Tuning a minibinder against a cro/C1-type helix-turn-helix protein

The target is an HTH cro/C1-type domain-containing protein, named for a helix-turn-helix fold common among DNA-binding proteins. Its site spans helices and loops, pairing a largely hydrophobic patch with a helical face rich in acidic side chains.

Target sequence: MTADLKPIRNEADYDAALGEVGRLWGAKSGTLDGDRLDVLATLIDAYEAKHHPIDPPDPVEAIRFRMEQQGLTRKDLEPMIGPRNRVADVLNRKRGLSIDMIRQLHDGLGISAEVLIRPSRMDKVA

Starting binder, 65 residues: MKEKLYYVYAIFEPRKEDGRKPIWLPLGRVPESKVERQKERLRRRAFREKKKGYDVVRIEAKPAN

Folding the sequences together gives this model.
Amino acid sequence: MTADLKPIRNEADYDAALGEVGRLWGAKSGTLDGDRLDVLATLIDAYEAKHHPIDPPDPVEAIRFRMEQQGLTRKDLEPMIGPRNRVADVLNRKRGLSIDMIRQLHDGLGISAEVLIRPSRMDKVA
Amino acid sequence: MKEKLYYVYAIFEPRKEDGRKPIWLPLGRVPESKVERQKERLRRRAFREKKKGYDVVRIEAKPAN
């Protein structure tokens, strides 16, 4: 029974943590094993973000992908972003997302806020 | 050399209809050979979301390019 948390400093620690998560899989929330699983998952996620990054979508890529999944058109974005030309500017990477747009896109398309607040690749503005 | 890329993502829905909205969470683009590992990452995330009252509805991979 392991009571202490161990940092994940290298690939050996990471592999061991993945194995431990596998053993704890299915643990119920509110139990010792469930709390341990939650902490390990958090540590693993942090290590993966630093040492095994995925090429994450920027906000524009996420919006376009979500539109495709839901069969949405640019007109469907207007309640969340603004008039047609503003939607076009956002999708063409000529305008960033304001805090209000992020809130509306999160509420309207369900896109996680953590994705929407990422830096967006911007096309030439001037 | 140009690998087929997939977005791997999860959709979480609140367990009870209490006004909270579903959440769509993509991890990013990965080669097809890594899709299953990235789904495991989302399954681990689902454990944390379950504690917040969300159940994972789908974990999927769709072409990104």

At the start, the binder's first two strands cover the patch around the target's Pro57, Phe65 and Ile111, while its helix offers basic side chains to the target's Asp38, Asp45 and Glu48. Nothing here is measured: structures and outcomes alike are computed predictions. Each mutant is built on the best design so far, the incumbent, and compared with it.

1. Relative to the starting design, Y7F strengthens the predicted association and gives a new incumbent. On the binder's first strand, either ring rests against the target's Pro57 and Phe65, so dropping the hydroxyl may simply suit these nonpolar neighbours. The gain comes despite a lost salt bridge between binder Arg29 and target Asp55.

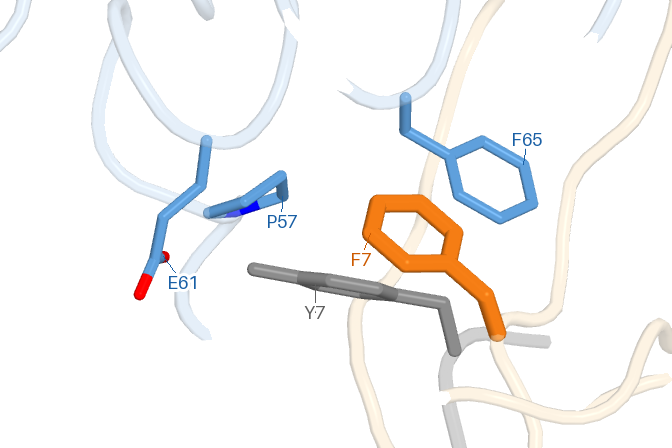
Y7F beside the target's Pro57, Glu61 and Phe65, with the old side chain gray, the new one orange and target residues blue. Throughout, dashed lines are the polar contacts of just the one model drawn; the text follows the consensus of the predictions, so the two can differ.

2. Bearing F47K, the binder is expected to bind less strongly. Its helix residue Phe47 lies against the target's Trp25 and Leu37. Lysine gives up Leu37 and pairs with target Asp38, which loses its salt bridge to binder Lys51. The mutant seems to spend hydrophobic contact merely to swap charge partners.

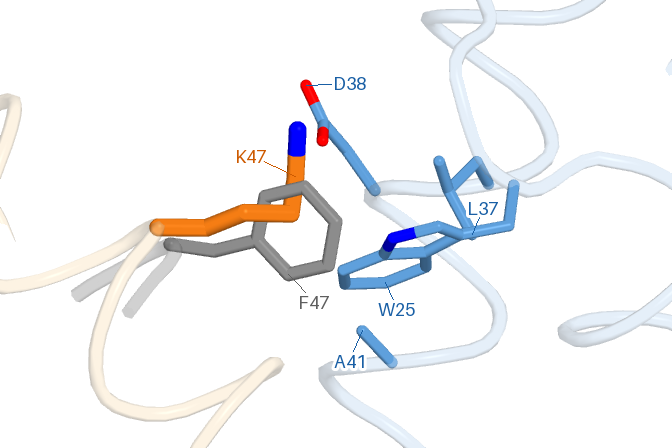
F47K with the target's Trp25, Leu37 and Asp38.

3. For F7Y, W24F and V57A together, the computed verdict is an impaired binder. Binder Tyr7 loses target Pro57. On the second strand, replacing Trp24 with phenylalanine gives up the target's Ala62 and Gln69, including a hydrogen bond to the latter. Binder position 57, on the third strand, has no steady contact either way. The losses could explain the result, but no single change can be blamed.

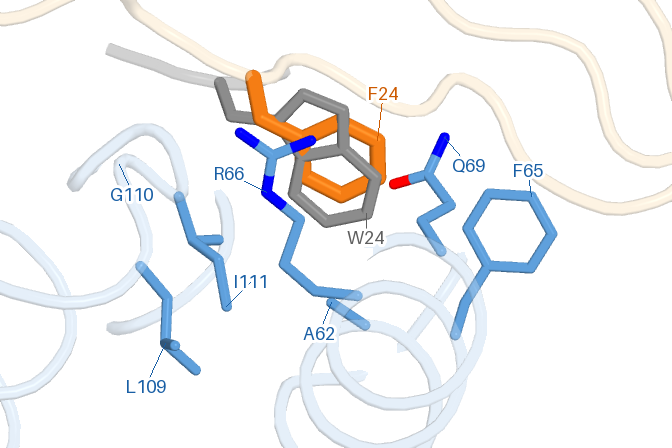
W24F with the target's Ala62, Phe65, Arg66 and Gln69.

4. Between the incumbent and the W24Y mutant, the better predicted binder is the incumbent, by far. Binder Trp24 nestles among the target's Ala62, Phe65, Arg66, Gln69 and Ile111, while its backbone hydrogen-bonds to that of target Gly110 and Ser112. The mutant cannot be placed reliably, so it is only an inference that tyrosine fills this pocket poorly.

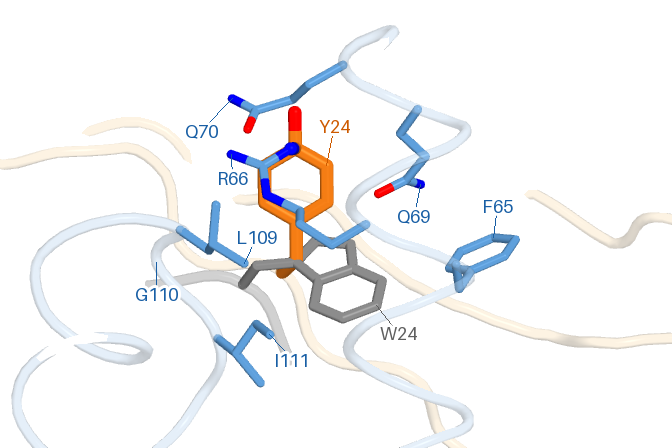
W24Y with the target's Phe65, Arg66, Gln69 and Ile111.

5. On this prediction, P26Q would make binding weaker. Pro26, on the binder's second strand, touches the target's Pro57 and Val115; glutamine trades Val115 for Phe65. Binder Gly28 gains a backbone hydrogen bond to target Asp55, but binder Phe7 and Trp24 both lose packing, suggesting that proline helps seat its neighbours.

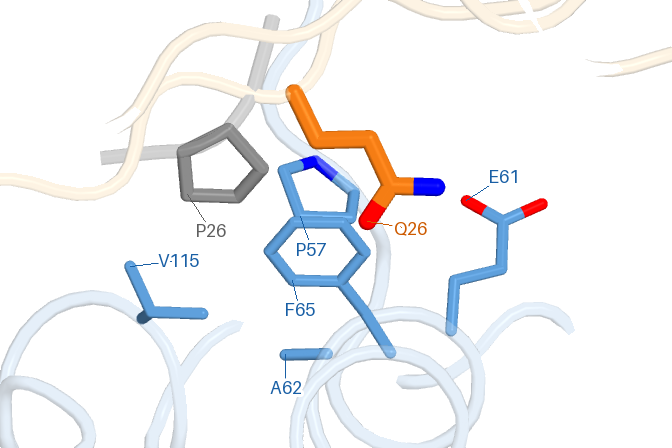
P26Q with the target's Pro57, Phe65 and Val115.

6. P26Y is flagged by the prediction as probably much looser than the incumbent. No trustworthy arrangement of the complex emerges. A bulky ring may not fit where the compact proline meets the target's Pro57 and Val115.

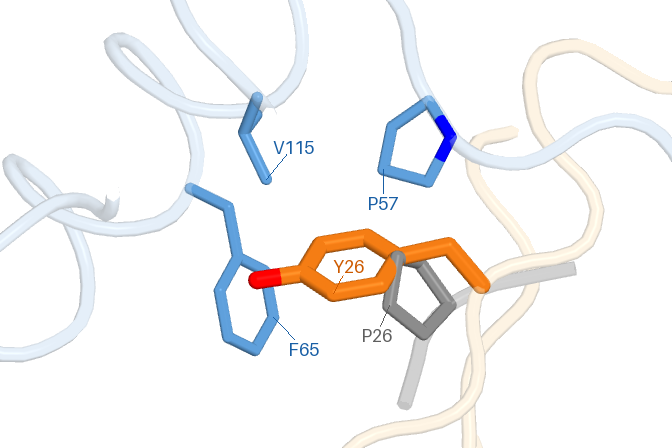
P26Y with the target's Pro57, Phe65 and Val115.

7. Relative to the incumbent, R37M weakens the modelled association. Arg37, on the binder's helix, leans on target Leu18, whereas methionine finds no lasting partner. Binder Arg44 also loses its contact with target Ala41 and its salt bridge to Asp45, so the effect may spread along the helix.

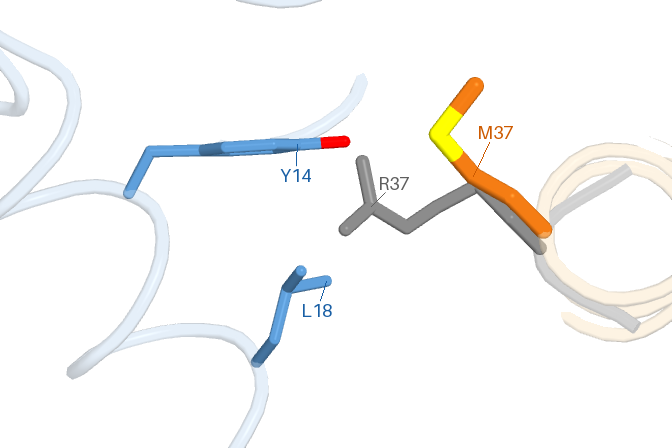
R37M with the target's Tyr14 and Leu18.

8. Carrying R41Q, the binder is predicted to bind far less strongly. Its helix residue Arg41 forms a salt bridge with target Glu48, touches Ile54 and hydrogen-bonds to the backbone of His52. With glutamine the placement becomes uncertain, plausibly because this acidic face calls for a positive charge.

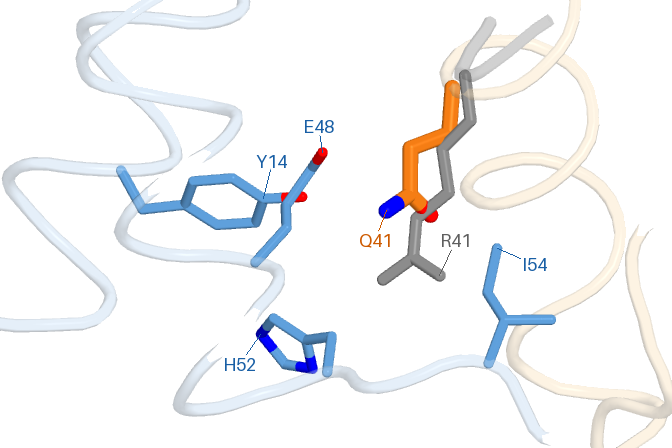
R41Q with the target's Glu48, His52 and Ile54.

9. For I23V, the computed verdict is a roughly equivalent binder, and the incumbent stays. Both side chains reach target Ser112 from the second strand, so isoleucine's extra carbon appears to add little.

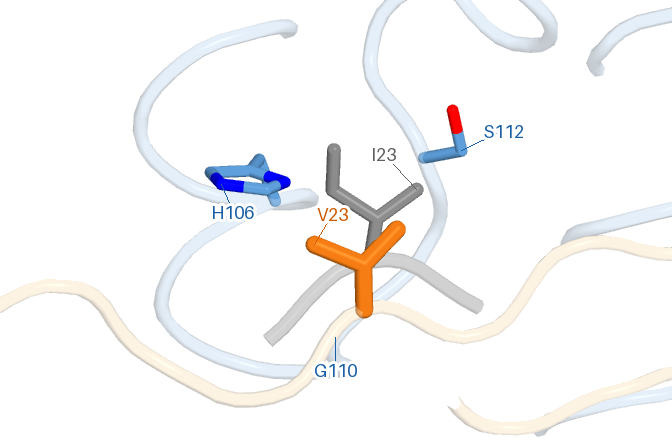
I23V with the target's His106, Gly110 and Ser112.

10. Of the incumbent and the W24I mutant, the incumbent is predicted to bind far better. The mutant has no dependable docked position. A short, branched side chain probably cannot span the target's pocket from Ala62 to Ile111, and it cannot donate tryptophan's hydrogen bond to Gln69.

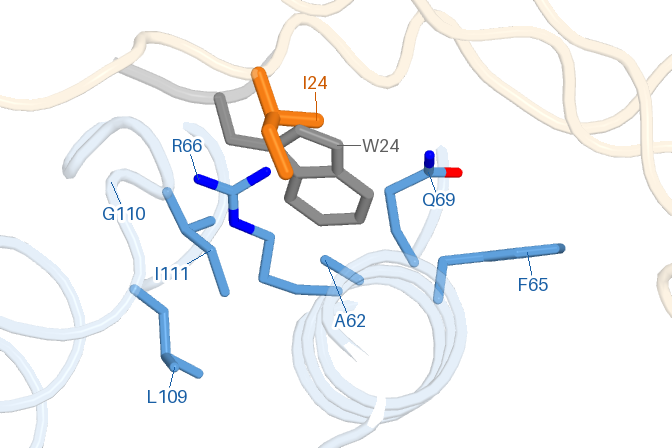
W24I with the target's Ala62, Phe65, Gln69 and Ile111.

11. As modelled, R37I would weaken binding. Like methionine, isoleucine loses target Leu18 and gains nothing steady in return. Hydrophobicity alone seems a poor substitute for arginine's reach and charge.

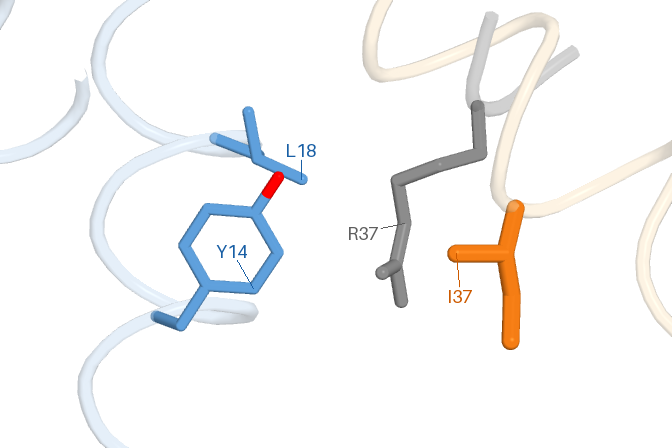
R37I with the target's Tyr14 and Leu18.

12. F7R comes out of the prediction as probably far looser than the incumbent. It removes the ring lying against the target's Pro57 and Phe65, and the resulting complex is too uncertain to read. A charge is likely unwelcome on that nonpolar surface.

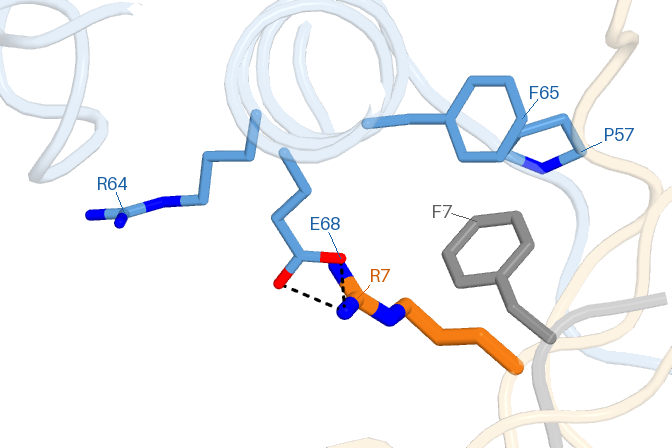
F7R with the target's Pro57, Arg64, Phe65 and Glu68.

13. Together, K34E, V57A and K62E strengthen the predicted association, and all are carried forward. On the binder's third strand, Lys62 only grazes target Phe65, while Glu62 settles against it and hydrogen-bonds to Gln69. Binder positions 34, in the helix, and 57 have no steady contact before or after. Binder Arg48 gains packing against the target's Ala41, Thr42 and Asp45, though binder Arg44 and Lys51 lose salt bridges. The credit cannot be divided among the changes.

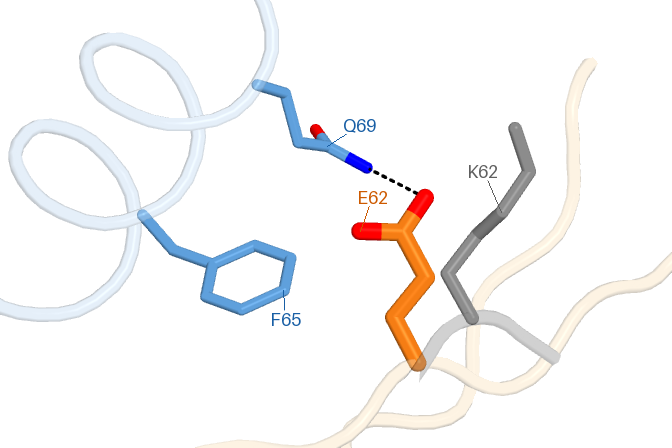
K62E with the target's Phe65 and Gln69.

14. Bearing W24Y on this new background, the binder is expected to bind less strongly. Tyrosine keeps the backbone hydrogen bonds and still touches the target's Arg66 and Ile111, but loses Ala62, Phe65 and Gln69. That supports the idea that the pocket needs tryptophan's larger ring system.

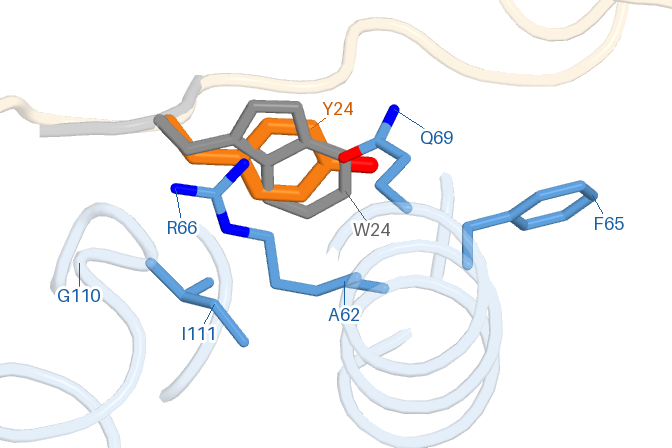
W24Y with the target's Ala62, Phe65, Arg66 and Gln69.

15. For K21R, the predicted verdict is an impaired binder. Lys21, in a binder loop, brushes target Asp107, whereas arginine contacts Gly108 and hydrogen-bonds to its backbone. Meanwhile binder Trp24 loses packing against target Gln69, which may outweigh the new bond.

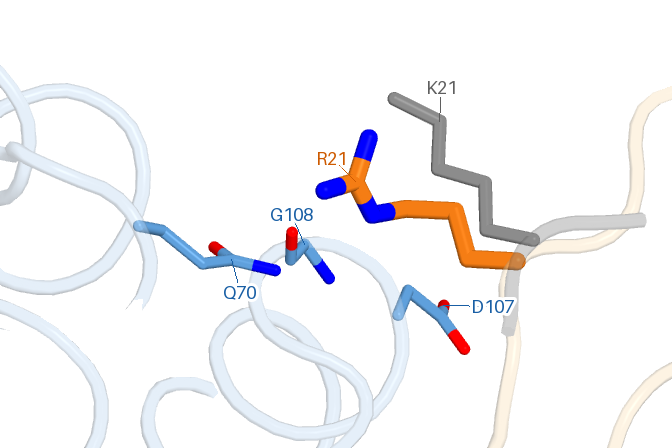
K21R with the target's Gln70, Asp107 and Gly108.

16. Between the incumbent and the R41K mutant, the better predicted binder is the mutant, which takes over. Lysine leaves the target's Glu48, His52 and Ile54 for a salt bridge with Asp45. Binder Arg37 now lies against target Glu48 and hydrogen-bonds to Tyr14 and His52, although some packing is lost elsewhere. Unlike glutamine, lysine keeps the charge, and it may also leave room for Arg37.

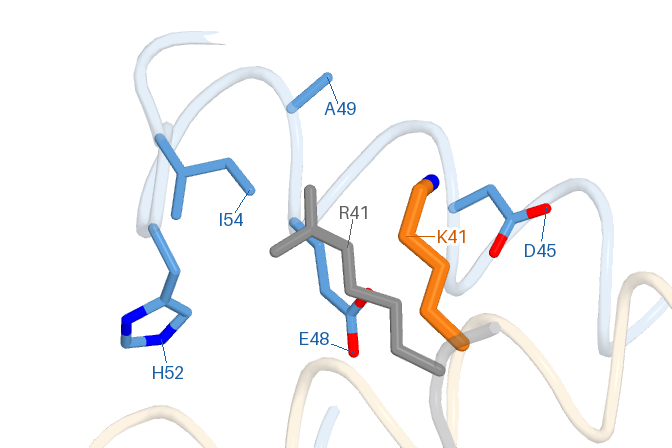
R41K with the target's Asp45, Glu48, His52 and Ile54.

17. On this prediction, F47I would leave binding about the same, and it is not kept. Isoleucine holds on to target Leu37 and exchanges Gly34 and Asp38 for Trp25. Binder Lys41 and Arg48 lose salt bridges, so the contacts do not fully explain the tie, but a nonpolar side chain may be enough here.

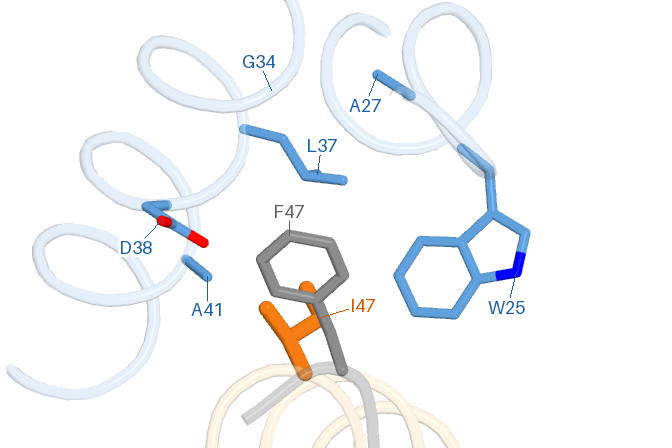
F47I with the target's Trp25, Gly34, Leu37 and Asp38.

18. P63I is modelled as probably indistinguishable from the incumbent, which stays. On the binder's third strand, proline makes no steady contact and isoleucine only skims target Phe65, consistent with a position at the fringe of the interface.

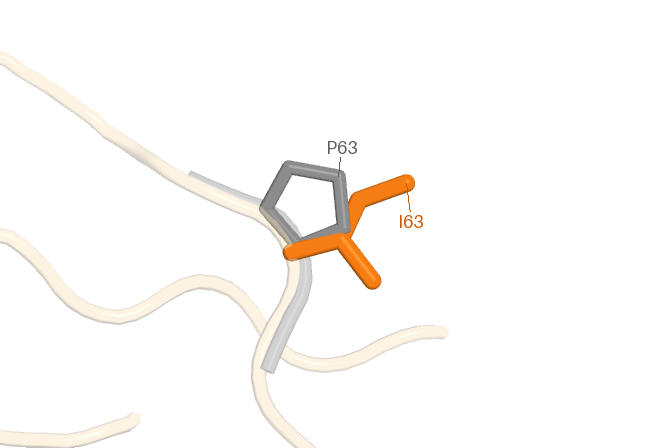
P63I, with no target residue near enough to be drawn.

19. Relative to the incumbent, W24I, R29H and E62Y together weaken the computed association. Binder Ile24 keeps the backbone hydrogen bonds but packs only against the target's Arg66 and Gly110. On the same strand, His29 loses arginine's salt bridge to target Glu61, while binder Tyr62 swaps faint contact with the target's Phe65 and Gln69 for faint contact with Glu68. W24I was harmful alone on an earlier background, but its share here is unknown.

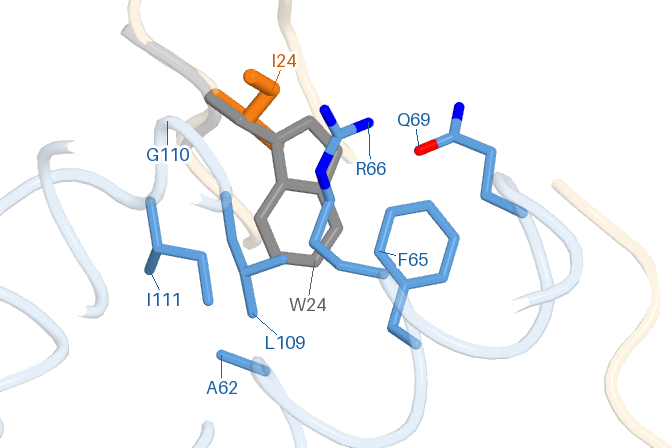
W24I with the target's Phe65, Arg66, Gln69 and Gly110.

The best design overall is mutant 16, carrying Y7F, K34E, R41K, V57A and K62E. It is predicted to bind far better than the start, and its interface is modelled with confidence.

Final sequence: MKEKLYFVYAIFEPRKEDGRKPIWLPLGRVPESEVERQKEKLRRRAFREKKKGYDVARIEAEPAN

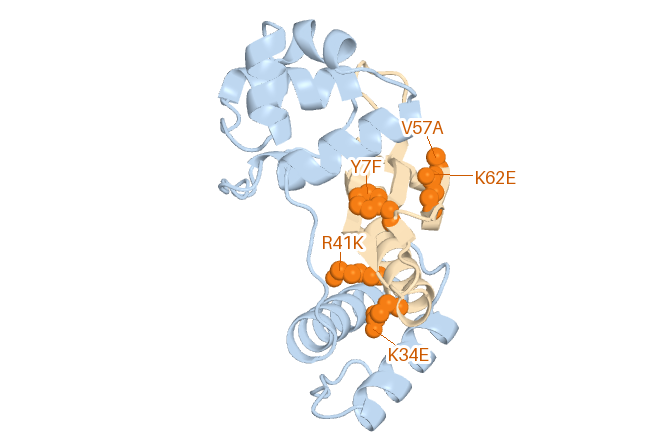
The final complex, with the target pale blue, the binder pale orange and side chains that differ from the start as orange spheres.

On the binder's strands, the predictions favor well-fitted rings. Trp24 fills the pocket beside target Phe65, hydrogen-bonds to Gln69 and pairs its backbone with Gly110 and Ser112. Binder Phe7 and Pro26 supply a nonpolar aromatic and a compact shape against target Pro57. Binder Glu34, Ala57 and Glu62 are supported only as a group.

On the binder's helix, the predictions favor positive side chains of suitable length: arginine at 37 to reach the target's Tyr14 and His52, and lysine at 41 to pair with target Asp45. Binder Arg44, Arg48 and Lys51 add salt bridges to the acidic face, though they were never varied, and position 47 accepts phenylalanine or isoleucine. The changes to avoid are smaller side chains at 24, glutamine or tyrosine at 26, positive charges at 7 or 47, neutral replacements at 37 or 41, and arginine at 21.